Scientist: The target is a TfoX N-terminal domain-containing protein.

Target sequence: MAPAVYNPGHKAVLDDLLLALPGVEPGKMFGYPAYYVKGKLFACVYENGVGIKVPAAMAAKRAGQPGITWFVPLGRRQMKEWIRIDRDTSEEYRNDKEIFSAAIAYVSTLAK

Starting nanobody, numbered sequentially: QVQLVESGGGSVQAGGSLRLSCAASGYTLSDAAVGWFRQAPGKEREGVAALVDDIGWTYYADSVKGRFTVSLDNAKNTVYLQMNSLKPEDTALYYCAATAPGSDNSGPFAGYDYWGQGTQVTVSA

Computed backbone of the complex, before any changes:
Amino acid sequence: MAPAVYNPGHKAVLDDLLLALPGVEPGKMFGYPAYYVKGKLFACVYENGVGIKVPAAMAAKRAGQPGITWFVPLGRRQMKEWIRIDRDTSEEYRNDKEIFSAAIAYVSTLAK
Amino acid sequence: QVQLVESGGGSVQAGGSLRLSCAASGYTLSDAAVGWFRQAPGKEREGVAALVDDIGWTYYADSVKGRFTVSLDNAKNTVYLQMNSLKPEDTALYYCAATAPGSDNSGPFAGYDYWGQGTQVTVSA
């Protein structure tokens, strides 16, 4: 099994950005850095990008904006609530705070 | 509390198909990594297929790629393993497993917290 490939710089920025927020816990899913709120996955670092879970309407609106595409990891199945955000530098993810806040808020409302 | 119950095992001839089921109670599988594992006599337990349904991640051991398919029915809280083109080498006790919420696993077949008791699959030449 090949090891997970991800950008450590992106992980470092997301750790700094997200782990300071109440209720956010780090982990790994299939070897990729993962971020949870209330035990539910809302973001991960994947290859040179970041996957993030948002409401389906937001995902549909944002897919196709600069650096934002549908997230299709490890398989070919597209999930309606998962987008991939690519930035030229790791520090640029600090400009995506609104998307991360929306993801945390959304996933926090999911039951059980 | 959390229970995983496998079913659907049995005996088939080489080239045949079986579908295994794993019904969960006390735990919602769609939020977890769910895996199928197998252990043949005299061998170590090995991962076969894994799924995180929420994000659409799947992973298959090389020995079963193209022959096995893992899926989840959220309404029934049940994970399946469709096994096609079965070979005698697939003979094993098959287990389903799931990670706890917020789990920290280093790969598709690591870090599983909940396990079923297994169902036997026997493939005759």

Colleague: Every structure and binding outcome here is computed rather than measured.

Scientist: The first candidate is Thr58Asp + Asp104Glu. What happens?

Colleague: In CDR2, Thr58 grazes target Leu74; in CDR3, Asp104 rests on target Gly27 and hydrogen-bonds to Lys28's backbone. Predicted binding is essentially unchanged, so neither mutation stays. Asp58 gains a salt bridge with target Arg76 while Glu104 loses its hydrogen bond, changes that may cancel.

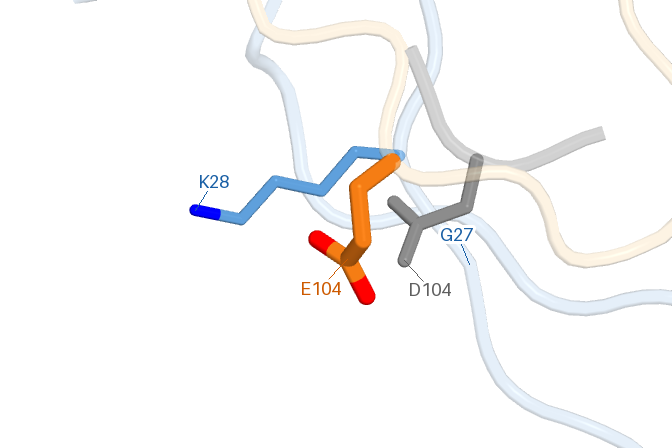
Asp104Glu beside target Gly27 and Lys28, with the old side chain gray, the new one orange and target residues blue. These views use one predicted model apiece and draw its polar contacts as dashes; only those that persist from model to model count as bonds in the text.

Scientist: What about Asn105Lys?

Colleague: This CDR3 asparagine hydrogen-bonds to the target backbone at Lys28, Phe30 and Gly31. The candidate ranks far worse and is dropped. No reliable complex emerges; perhaps lysine is too long for this close approach.

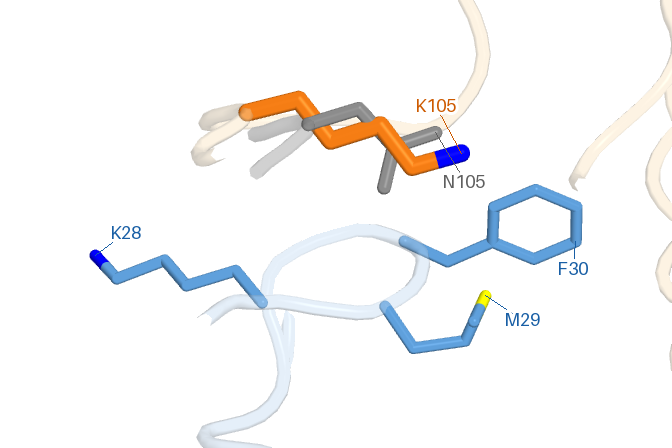
Asn105Lys near target Lys28, Met29 and Phe30.

Scientist: And Asp54Tyr?

Colleague: Asp54, in CDR2, forms a salt bridge with target Lys53 and a backbone hydrogen bond with Trp82, though it lies near the like-charged Glu81. The predicted loss is large, so Asp54 stays. The placement is uncertain, but losing the charge pair is a plausible cause.

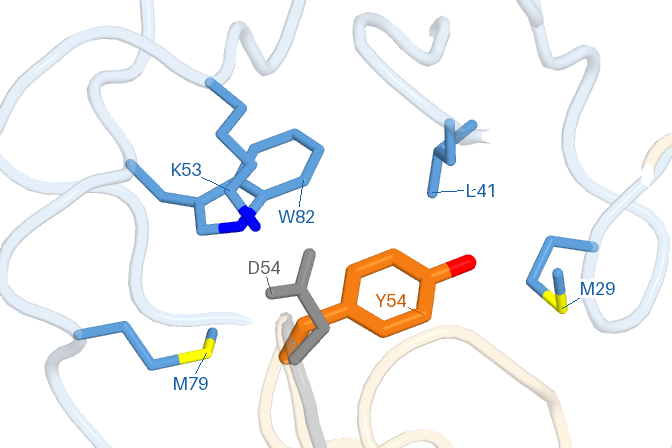
Asp54Tyr near target Leu41, Lys53 and Trp82.

Scientist: How does Asp104Asn fare?

Colleague: It alters the aspartate touching target Gly27 and Lys28. It outperforms the start in silico and becomes the running best. Asn104 keeps both contacts, and binder Ser103 gains a backbone hydrogen bond with Lys28. A neutral amide may suit this stretch of backbone better than a charge.

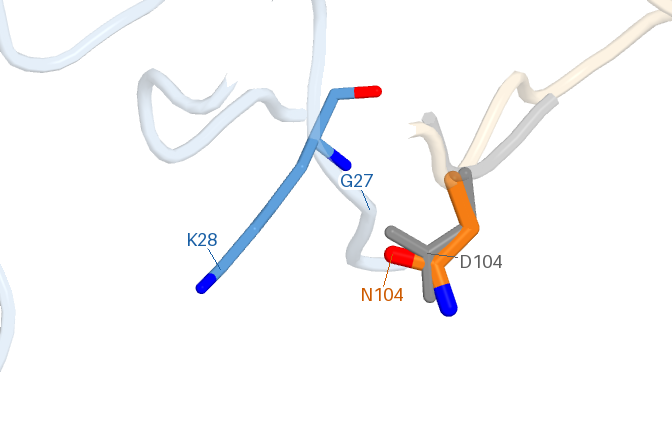
Asp104Asn beside target Gly27 and Lys28.

Scientist: With Asn104 in place, what does Ser103His do?

Colleague: Ser103 touches target Met29 and uses its backbone to bond with Lys28 and Tyr36. Predicted binding is weaker, so serine remains. Histidine leans against Met29 and Tyr36 but loses both bonds, suggesting that bulk displaces the loop.

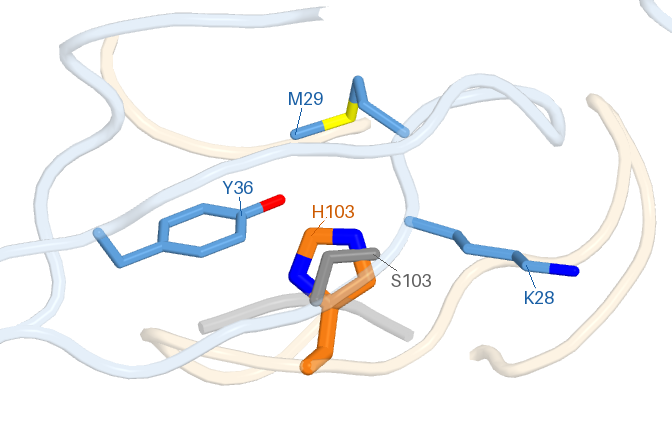
Ser103His among target Lys28, Met29 and Tyr36.

Scientist: Next is Ile55Met + Asn104Tyr.

Colleague: CDR2's Ile55 sits against target Phe71 and Trp82, while Asn104 holds Gly27 and Lys28. The pair underperforms badly in silico and is discarded. Met55 additionally reaches target Leu41, but Tyr104 merely rests on Lys28, and binder Ser103 loses its bond there. Those lost bonds may be responsible, though the mutations aren't separated.

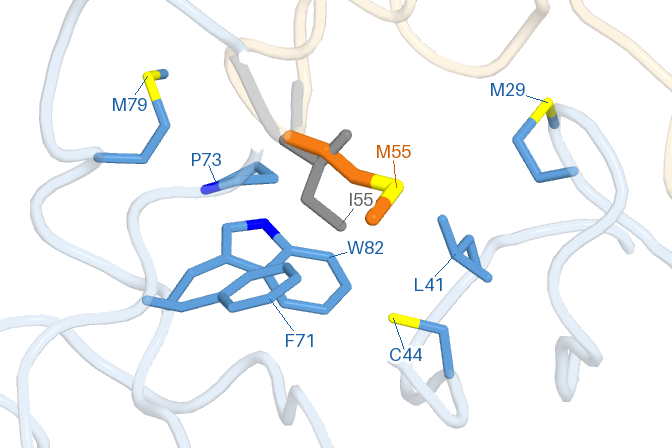
Ile55Met near target Leu41, Phe71 and Trp82.

Scientist: What about Asn105Asp?

Colleague: The asparagine bonds to target Lys28, Phe30 and Gly31. This mutation is expected to reduce affinity and isn't kept. Only the Phe30 bond survives, and binder Gly102 loses its bond to target Gly39. Aspartate has a similar shape, but its side chain cannot donate hydrogen bonds, which may unsettle the loop.

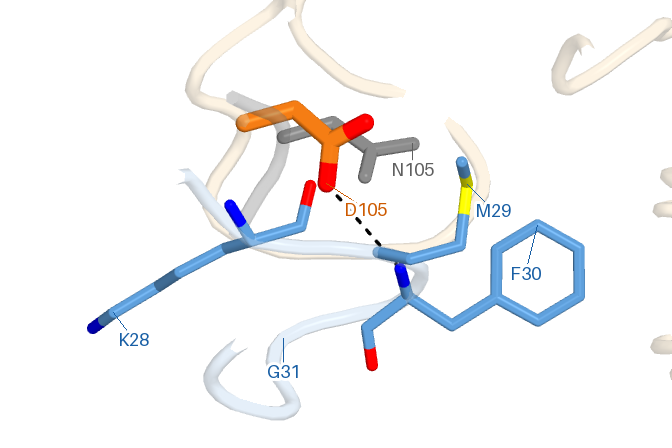
Asn105Asp beside target Lys28, Phe30 and Gly31.

Scientist: And Leu51Trp + Tyr112Val?

Colleague: Leu51 in CDR2 and Tyr112 in CDR3 only brush target Phe30. The candidate ranks far worse and is set aside, with no dependable binding arrangement. Such slight contacts don't explain that; either residue might support the nanobody's own structure.

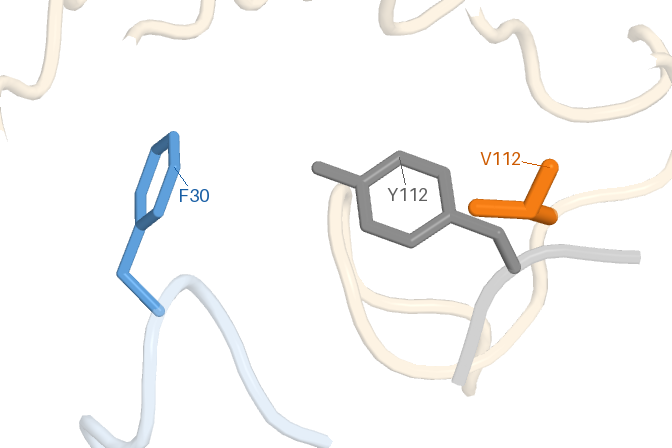
Tyr112Val near target Phe30.

Scientist: How about Pro108Leu?

Colleague: This CDR3 proline lies against target Met1 and Phe30. Predicted binding is much weaker, so proline stays. Leucine touches the same residues, yet binder Asp53 loses its salt bridge with target Arg77. Proline's rigidity may help position the whole binding surface.

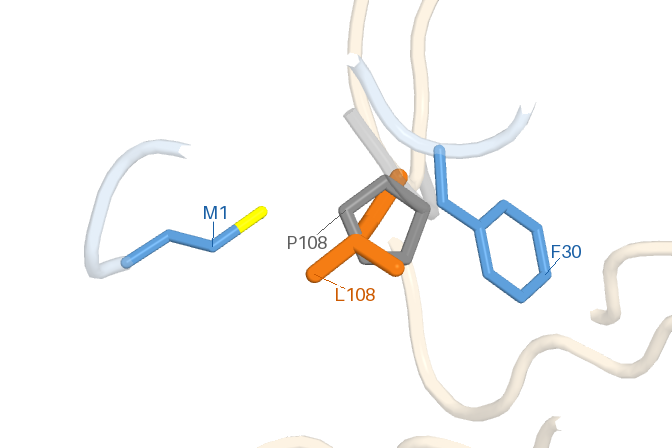
Pro108Leu beside target Met1 and Phe30.

Scientist: What happens with Asp54Arg + Gly102Ser?

Colleague: Asp54 engages target Lys53 and Trp82, and CDR3's Gly102 pairs backbones with target Gly39. There is a large predicted loss, and neither is retained. No convincing complex forms in the prediction. Arginine could repel Lys53, or serine could strain the loop.

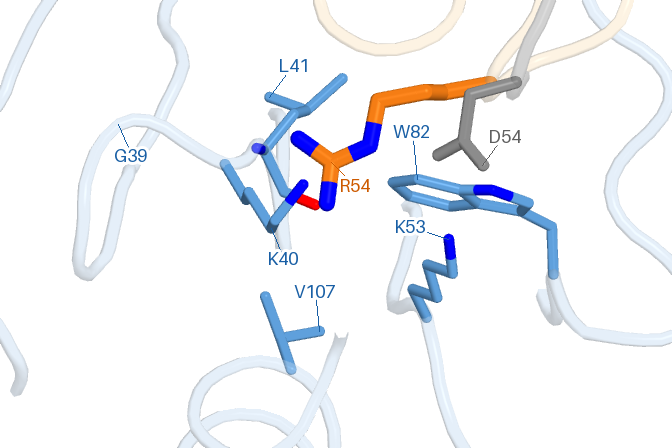
Asp54Arg, laid onto the earlier design's pose, near target Lys40, Lys53 and Trp82.

Scientist: And Tyr59Phe + Ser103Ile?

Colleague: Tyr59, in CDR2, touches target Met1; Ser103 meets Lys28, Met29 and Tyr36. The pair is expected to reduce affinity sharply and is dropped. Phe59 shifts to target Phe30 and Leu74, while CDR3 loses backbone bonds to Lys28 and Gly39. Bulk at 103 may again interfere, though Phe59 could contribute.

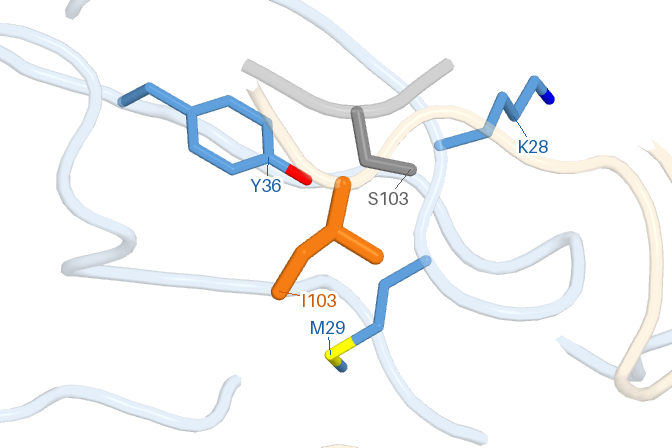
Ser103Ile among target Lys28, Met29 and Tyr36.

Scientist: What about Val52Asn + Ile55Met?

Colleague: CDR2's Val52 rests on target Met29 and Phe30, and Ile55 on Phe71 and Trp82. Together they bring a predicted gain, and both join the running best. Asn52 keeps valine's contacts, while Met55 adds target Leu41. Flexible methionine may fill this hydrophobic patch better, but neither mutation can be credited alone.

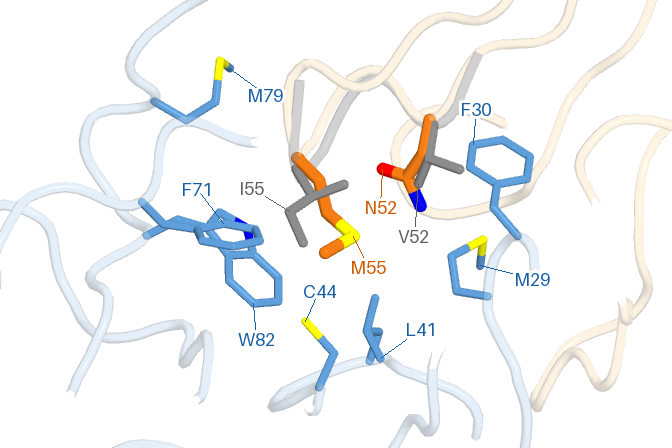
Ile55Met and Val52Asn near target Met29, Phe30, Leu41, Phe71 and Trp82.

Scientist: How does Asp54Tyr fare on this background?

Colleague: Asp54 still pairs with target Lys53 and bonds to Trp82. The candidate ranks far worse and is discarded. Tyrosine contacts target Leu41, Lys53 and Trp82, but the salt bridge disappears and binder Met55 leaves target Phe71. The added packing apparently cannot compensate.

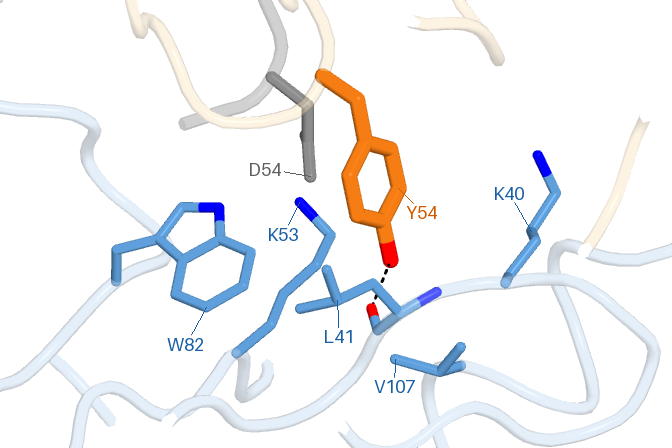
Asp54Tyr among target Leu41, Lys53 and Trp82.

Scientist: And Asp31Met?

Colleague: Asp31, in CDR1, forms a salt bridge with target Lys40. The mutation is expected to enhance affinity and is carried forward. Methionine lies against target Lys40, Lys53 and Leu110. Lysines have long hydrocarbon stems, and covering these and the leucine probably outweighs this particular charge pair.

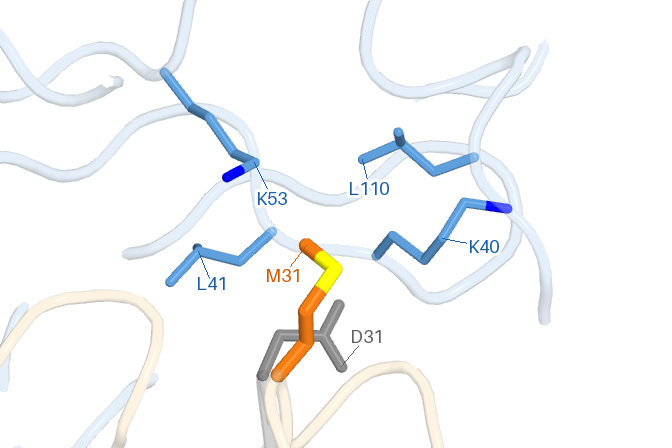
Asp31Met among target Lys40, Lys53 and Leu110.

Scientist: What does Trp57Gly + Asn105Gln do?

Colleague: CDR2's Trp57 nestles among target Met29, Phe30, Tyr32, Tyr46, Pro73 and Leu74, while Asn105 bonds along Lys28, Phe30 and Gly31. The pair falls far behind in silico and isn't kept. No trustworthy pose emerges. Removing tryptophan likely empties a hydrophobic pocket, though the longer glutamine may also hurt.

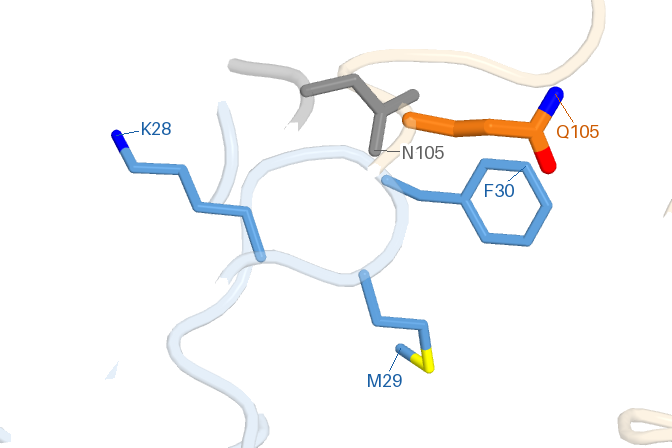
Asn105Gln near target Lys28, Met29 and Phe30.

Scientist: What about Asn104Leu?

Colleague: Asn104 touches target Gly27 and bonds to Lys28's backbone. The predicted loss is large, so asparagine stays. Leucine still meets Gly27 but cannot make the side-chain hydrogen bond, and binder Ser103 also loses one to Lys28. Polarity appears to matter here.

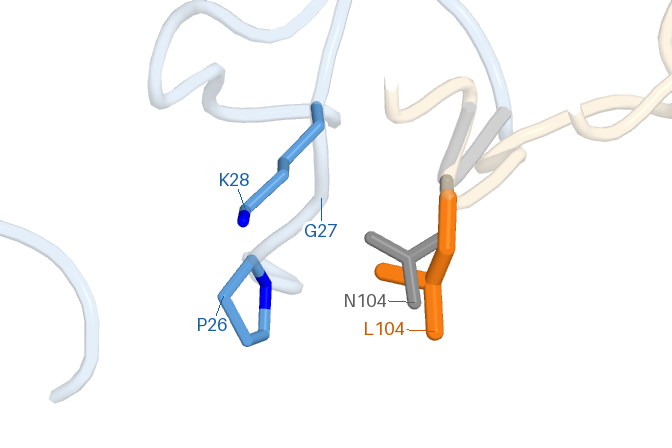
Asn104Leu beside target Pro26, Gly27 and Lys28.

Scientist: And Asn105Val?

Colleague: Asn105 rests on target Phe30 and bonds to its backbone, as well as to Lys28 and Gly31. Predicted binding is far weaker, and valine is rejected. It makes backbone bonds to all three, but binder Ser103 loses its bonds to target Lys28 and Tyr36. Asparagine's side chain may organize the surrounding loop.

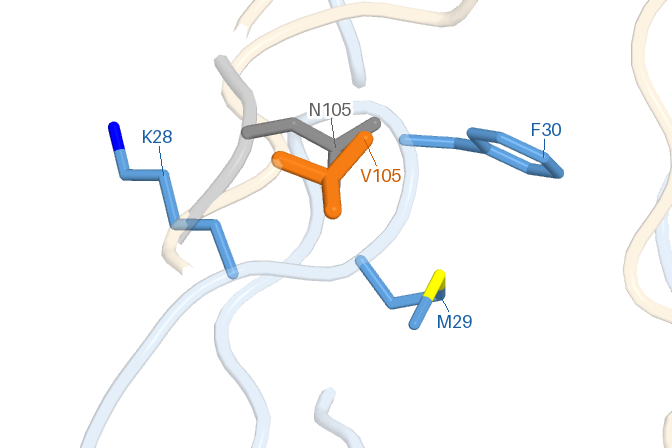
Asn105Val beside target Lys28, Met29 and Phe30.

Scientist: Which design is best overall?

Colleague: The one carrying Asp31Met + Val52Asn + Ile55Met + Asp104Asn, which ranks far better than the start and has a confidently predicted interface.

Its sequence is: QVQLVESGGGSVQAGGSLRLSCAASGYTLSMAAVGWFRQAPGKEREGVAALNDDMGWTYYADSVKGRFTVSLDNAKNTVYLQMNSLKPEDTALYYCAATAPGSNNSGPFAGYDYWGQGTQVTVSA

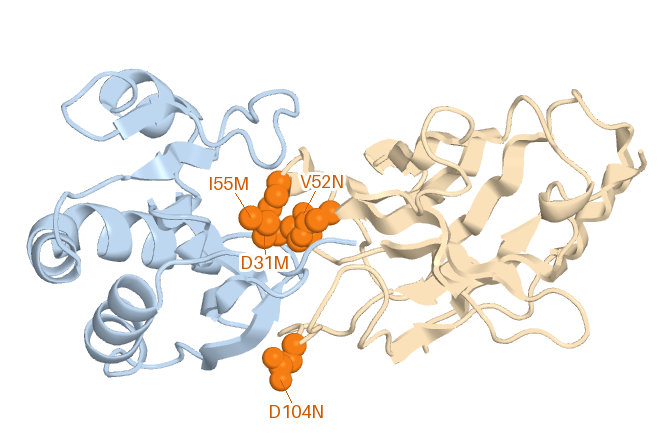
The final complex, with the target pale blue, the binder pale orange and side chains differing from the start as orange spheres.

Scientist: So what does this target want from a binder?

Colleague: The predictions favor hydrophobic packing alongside a closely fitted polar loop. Binder Trp57 occupies the pocket around target Met29, Phe30 and Tyr32, and Met31 covers target Lys40, Lys53 and Leu110. Met55, favored together with Asn52, meets target Leu41, Phe71 and Trp82. Binder position 54 prefers aspartate, facing target Lys53.

In CDR3, Gly102, a small Ser103 and neutral asparagines at 104 and 105 hydrogen-bond to the target's backbone at Lys28, Phe30, Gly31 and Gly39, with rigid Pro108 against Phe30. The predictions argue against bulk at 103, hydrophobic residues at 104, replacing Asn105 or Pro108, and giving up Asp54's salt bridge for extra packing.